Engineer: The target is an archaeal SAM-dependent methyltransferase, or possibly one domain of it: MPDEIATLYRIGTVVSVEGDLSTIRVEPDYVDGLYRIDTADYLDILFWIPLDRGVLRVHPHGDPERKLRGVFSTRSPVRPNPIGLTRVKLVSHDGATIVVRGLDALIDTAVVDIKIGEGPTHGN

The starting binder is a nanobody, numbered sequentially rather than by antibody convention: EVQLVESGGGLVQPGGSLRLSCAASGSLDIVITMAWYRQAPGKGRELVAGIKGDGSISYADSVKGRFTISRDNAKNTLYLQMNSLRPEDTAVYYCAFQTWDLESERFKAYWGQGTLVTVSS

Where does it sit?

Analyst: Mostly on target loops: I49 to L51, H61 and G62, R75 to V78, and D104 to I107. The binder's CDR1 and CDR2 meet the first stretch, CDR3 reaches across the site, and framework residues cover target L106 to D108. Every structure and every verdict on binding here is computed, not measured.

Engineer: The first round pairs A96V with A109S. Binder A96 rests on target L106, which A109 only grazes. What happens?

Analyst: Predicted binding is unchanged, so the starting sequence remains the working design. V96 still rests on the leucine and S109 still grazes it, suggesting some room for small substitutions here.

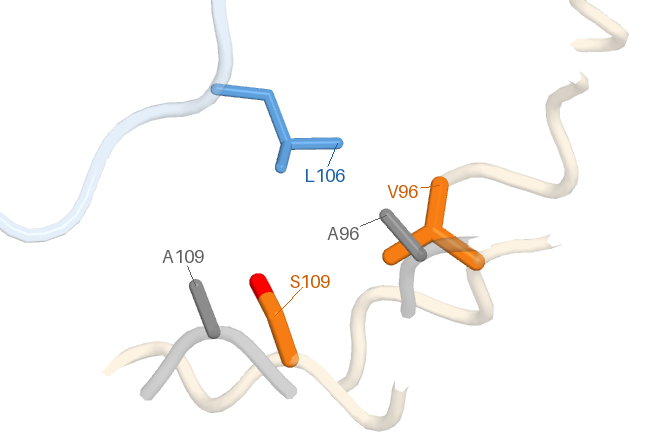
A96V and A109S beside target L106, with old side chains gray, new ones orange and target residues blue. Each close-up shows one of several predicted models, with close polar atoms joined by dashes; the text goes by what most predictions agree on, which may be fewer bonds.

Engineer: What about I32Q with Q98L? Binder I32 lies against target I49 and L51, while Q98 touches target L106 and hydrogen-bonds to the D104 backbone.

Analyst: The pair is predicted to be severely damaging and is dropped. No reliable pose emerges, so the new contacts are unknown. Glutamine brings a polar group to a hydrophobic patch and leucine cannot form a side-chain hydrogen bond, so either could be responsible.

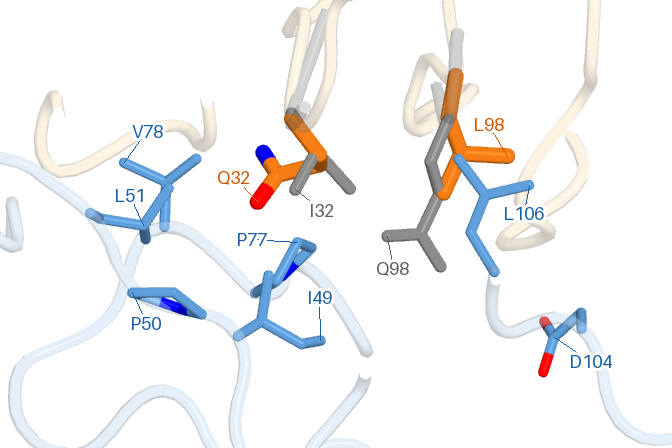
I32Q and Q98L with target I49, L51, D104 and L106.

Engineer: Next come D54N and E103R. Binder D54 contacts target P50 and L51, with a backbone-to-backbone hydrogen bond to P50. Binder E103 brushes target H61.

Analyst: Predicted binding is improved, and this becomes the working design. N54 keeps the aspartate's contacts, while R103 finds no steady partner, so the contacts don't explain the gain. Both mutations remove a negative charge, which might help, but their effects can't be separated.

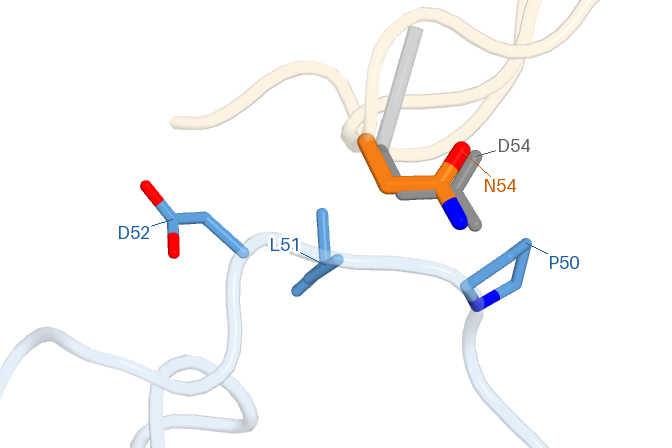
D54N beside target P50, L51 and D52.

Engineer: And T33Y with Q98Y? Both binder residues touch target L106, and Q98 has its bond to the target's D104 backbone.

Analyst: Predicted affinity is much lower, and neither is kept. Both tyrosines touch target L106, and Y98 retains the hydrogen bond while also contacting D104 and A105. However, binder A96 loses target L106 and binder F107 loses target G84. Two large rings may crowd this area despite the added contacts.

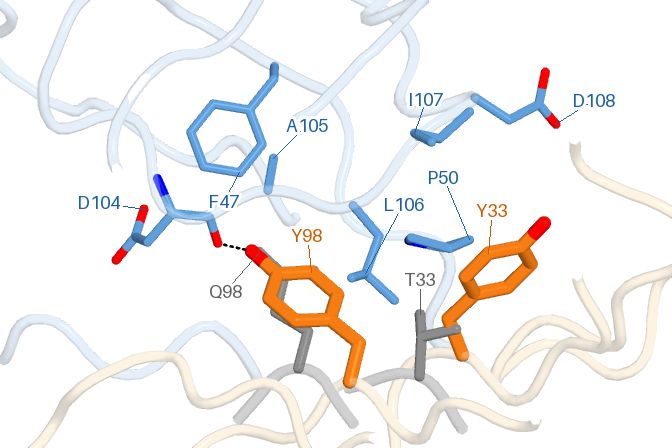
Q98Y and T33Y near target D104, A105 and L106.

Engineer: Now N54A, F97W and R103K. Binder N54 holds target P50 and L51, F97 skims target L106, and R103 has no stable contact.

Analyst: Predicted binding is sharply reduced, so the working design stands. A54 loses the backbone bond and only grazes its former partners. W97 still skims the leucine, and K103 gains a backbone hydrogen bond to target H61. The loosened CDR2 contact is a plausible cause, though nothing isolates it.

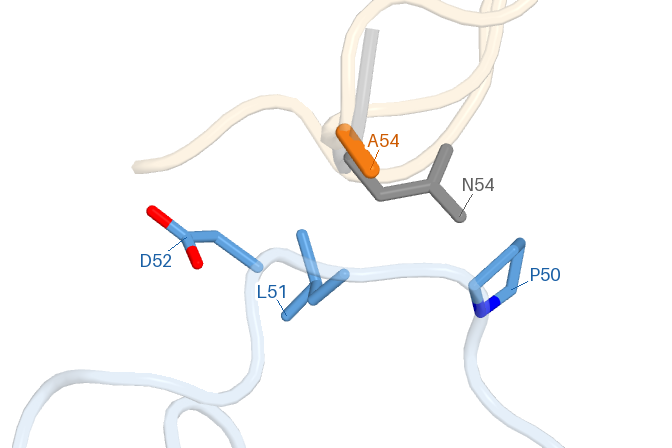
N54A next to target P50, L51 and D52.

Engineer: How does W100Y do alone? The binder's tryptophan lies across target R75, S76 and P77.

Analyst: It is predicted to be tolerated, without displacing the working design. Y100 stays against target P77 and hydrogen-bonds to the R75 backbone. That bond may compensate for the smaller ring.

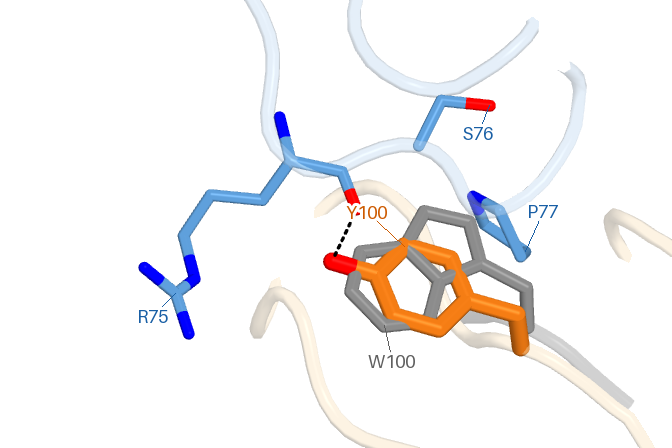
W100Y against target R75, S76 and P77.

Engineer: What about L102D? In the working design, binder L102 only lightly touches target H61.

Analyst: Predicted affinity is lower, and the leucine stays. Yet D102 hydrogen-bonds to target H61, including its backbone, and binder E105 gains a salt bridge with target R75. The contacts don't account for the loss, although stripping water from a carboxylate can cost more than new bonds repay.

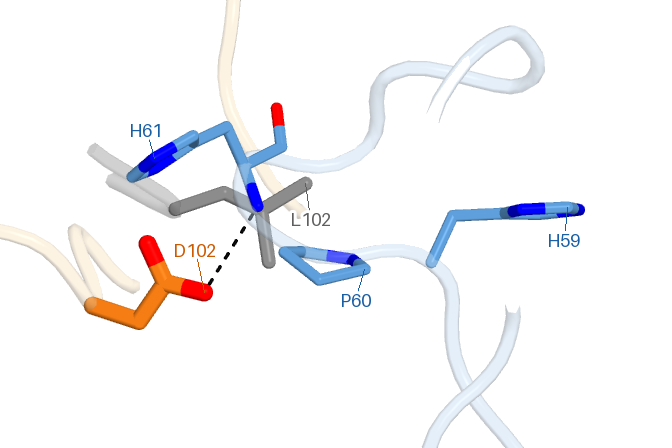
L102D alongside target H59, P60 and H61.

Engineer: Take N54V, E105Y and F107W together. Binder N54 bonds to target P50, E105 grazes target R75, and F107 nestles among target F47, I49, P77 and G84.

Analyst: This set is predicted to be highly damaging and is discarded. The complex has no dependable pose to inspect. Tryptophan might overfill the phenylalanine's hollow, or branched valine might distort the CDR2 turn, but the tyrosine can't be excused either.

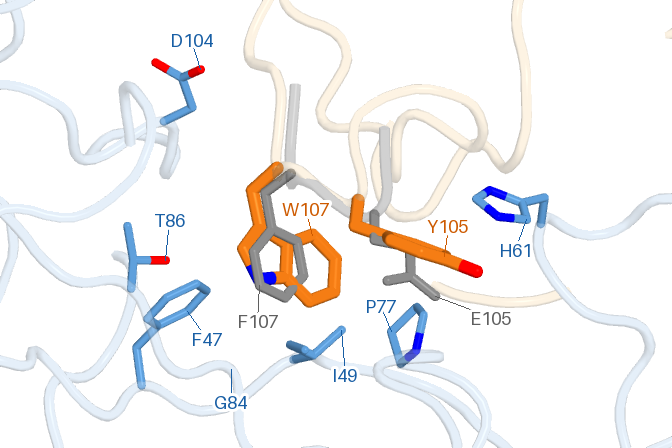
F107W and E105Y near target F47, I49, H61, P77 and G84.

Engineer: The next round combines K52Y, L102D and R103S. Binder K52 rests on target P50, L102 brushes target H61, and R103 lacks a steady partner.

Analyst: The combination is predicted to be advantageous, and all three enter the working design. Y52 sits against target P50, D102 contacts P60 and H61 and bonds to the H61 backbone, and S103 grazes H61. Binder R106 gains a bond to the target's G102 backbone, while binder Q98 loses its bond to D104. Aromatic rings often suit proline, so tyrosine may help. Since L102D alone lowers predicted affinity, its companions either outweigh it or change its setting.

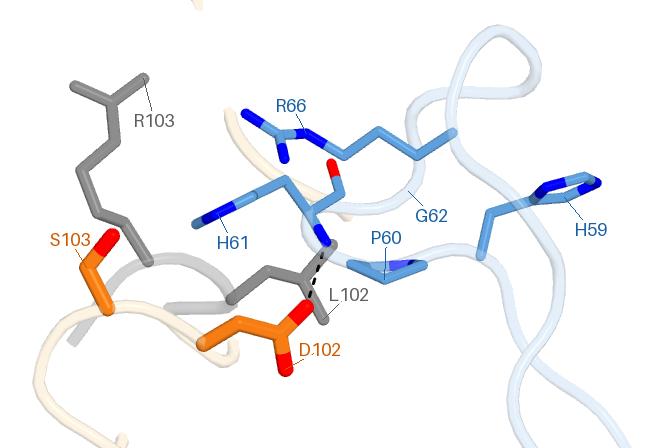
L102D and R103S near target P60, H61, G62 and R66.

Engineer: And D101S? Binder D101 makes no lasting contact with the target.

Analyst: Predicted binding is unchanged, and D101 stays. Serine finds no partner either. Nearby, binder Q98 regains its bond to target D104 and binder R106 loses its bond to target G102, shifts that may roughly cancel.

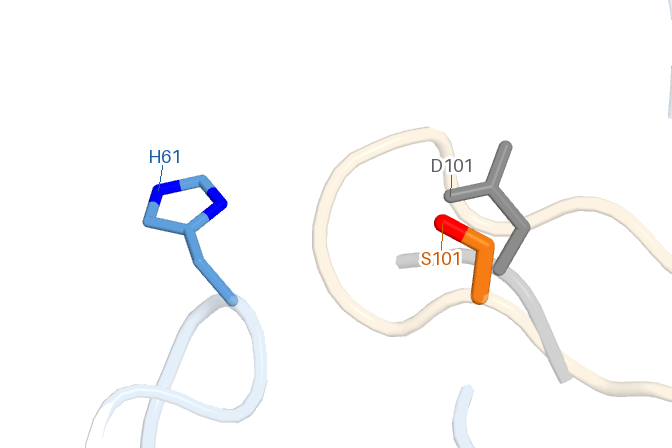
D101S with target H61.

Engineer: What does W100T do? The binder's tryptophan still covers target R75, S76 and P77.

Analyst: Predicted affinity is far lower, so it is not adopted. T100 reaches only target P77, and binder F107 loses its packing and backbone bond with target D104. Given that tyrosine is tolerated, this surface probably needs a broad side chain, which may also brace CDR3.

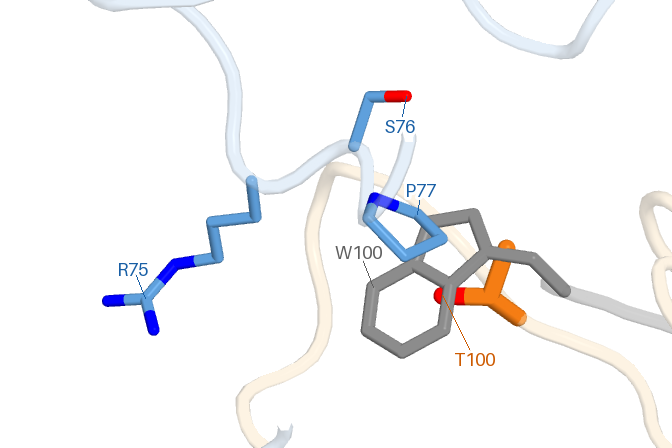
W100T facing target R75, S76 and P77.

Engineer: Then I32V. In the working design, binder I32 leans on target L51.

Analyst: Predicted binding is improved, and the valine joins the working design. V32 contacts both target I49 and L51. It remains hydrophobic and branched but is one carbon smaller, which may let it settle more snugly.

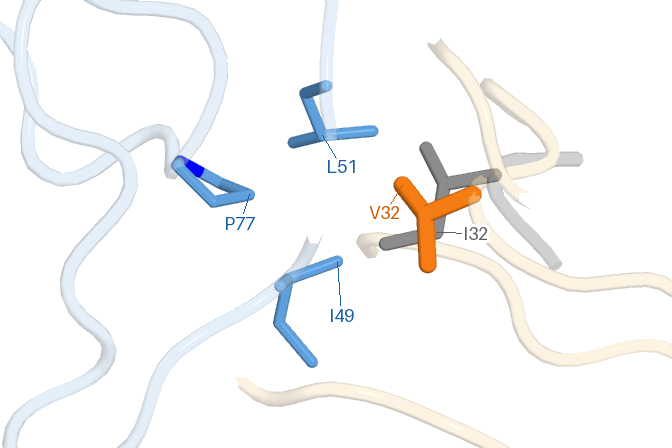
I32V with target I49, L51 and P77.

Engineer: How about V31L, W100Y and S103R? Binder V31 has no steady contact, W100 spans target R75 to P77, and S103 grazes target H61.

Analyst: Together they are predicted to be tolerated, and the working design stays as it is. L31 remains unengaged, Y100 covers the same stretch and bonds to the target's R75 backbone, and R103 lies against target H61. The added contacts bring no apparent net benefit.

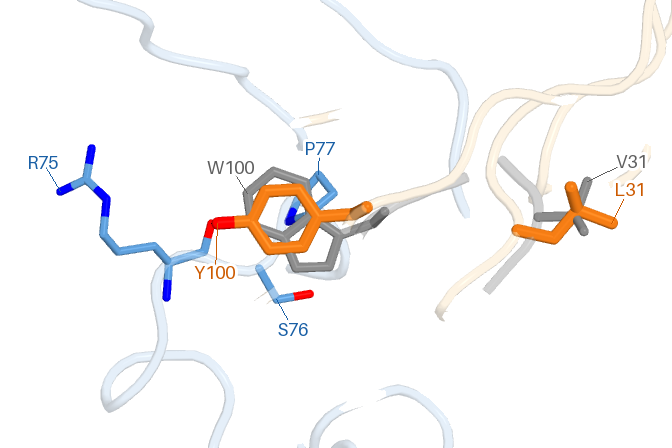
W100Y and V31L, with target R75, S76 and P77.

Engineer: Suppose T99L accompanies W100Y and S103R instead. Binder T99 has no regular partner, while W100 and S103 start from those same contacts.

Analyst: Predicted binding is reduced, and the set is left out. L99 gains no contact, and Y100 bonds to the target's R75 backbone while resting on S76 and P77. R103 touches target H61 but also approaches target R66, so repulsion between the arginines may contribute.

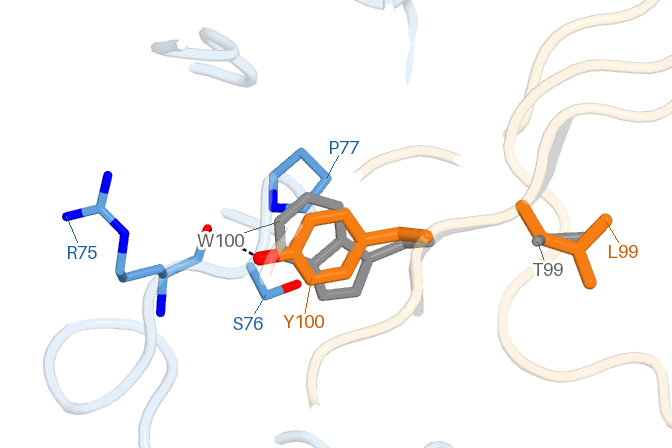
W100Y and T99L, with target R75, S76 and P77.

Engineer: What about R106Y? Binder R106 packs and forms a salt bridge with target D104, and hydrogen-bonds to the target's G102 backbone.

Analyst: That mutation is predicted to be damaging, so arginine stays. Y106 lies against target T86 and D104 but makes neither polar interaction. A neutral ring appears to be a poor substitute for a positive hydrogen-bond donor beside this aspartate.

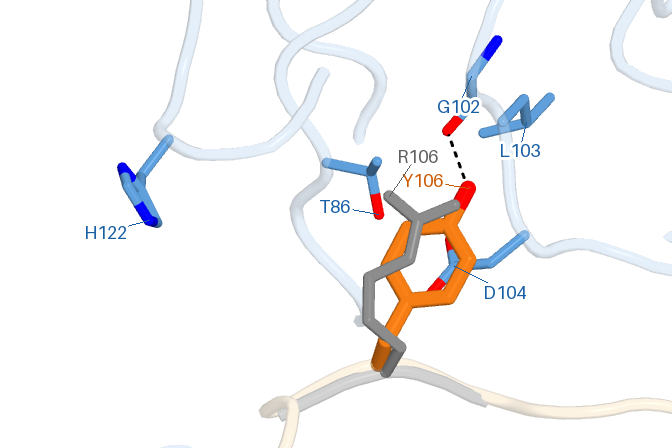
R106Y among target T86, G102, L103 and D104.

Engineer: Now N54Q, E105L and R106S. Binder N54 holds target P50 and L51, E105 rests on target R75, and R106 engages target G102 and D104.

Analyst: Predicted binding is greatly reduced, and none is carried forward. L105 still touches target R75, but S106 has no stable contact and Q54 merely brushes target D52 and V55. Binder positions 53 and 54 both lose their backbone bonds to target P50. Weakening two separate anchors probably explains the drop, though the blame can't be divided.

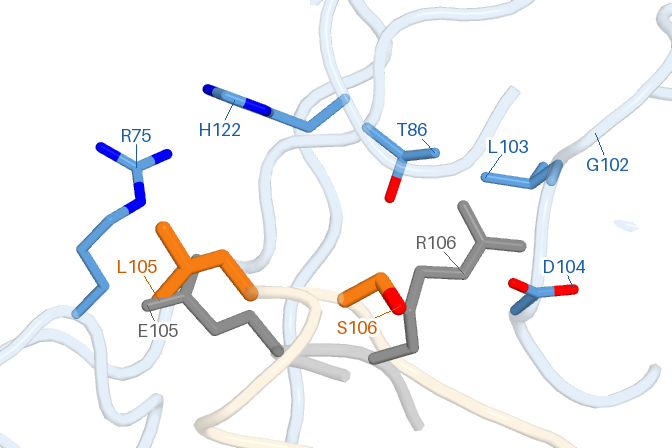
R106S and E105L near target R75, G102 and D104.

Engineer: And W100Y with S103R alone? Again, binder W100 covers target R75 to P77 and S103 skims target H61.

Analyst: Predicted affinity is lower, so the working design holds. Y100 bonds to the target's R75 backbone and R103 touches H61, but binder R106 loses its salt bridge and F107 its backbone bond, both with target D104. Those losses may matter. This result also suggests that T99L isn't needed for the earlier decline, and that V31L offsets the pair in a way its contacts don't explain.

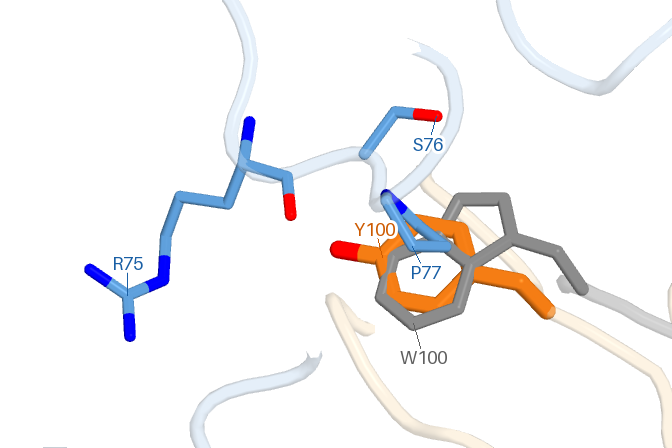
W100Y beside target R75, S76 and P77.

Engineer: Which design comes out best overall?

Analyst: The one carrying I32V, K52Y, D54N, L102D and E103S relative to the start. Its modelled interface is confident and its predicted affinity is much higher: EVQLVESGGGLVQPGGSLRLSCAASGSLDIVVTMAWYRQAPGKGRELVAGIYGNGSISYADSVKGRFTISRDNAKNTLYLQMNSLRPEDTAVYYCAFQTWDDSSERFKAYWGQGTLVTVSS

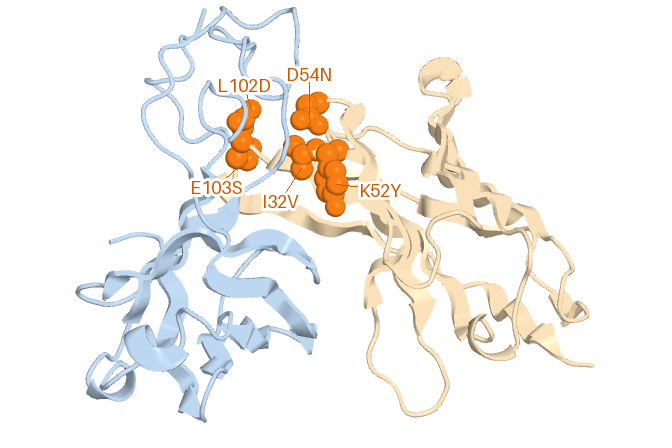
The final complex, with the target pale blue, the binder pale orange and side chains that differ from the start as orange spheres.

Engineer: So what does this target want from a binder?

Analyst: The predictions favor a compact hydrophobic residue at binder position 32, with valine against target I49 and L51. At position 100 they favor a broad aromatic over target R75 to P77, with tryptophan the safer choice. At 106 they favor arginine, pairing with target D104 and the G102 backbone.

The best model also holds target P50 through binder Y52 and the backbones of G53 and N54, seats binder F107 among target F47, I49 and P77, and covers target L106 to D108 with binder T33, Y37, R45, L47 and Q98. Binder D102 bonds to target H61, but is favored only together with Y52 and S103.

The clearest things to avoid are threonine at 100 and tyrosine at 106. Alanine, valine or glutamine at 54, glutamine at 32, tyrosine at 33, leucine or tyrosine at 98 and tryptophan at 107 are suspect, though each appears only in combination. Throughout, extra contacts alone are no guarantee of better predicted binding.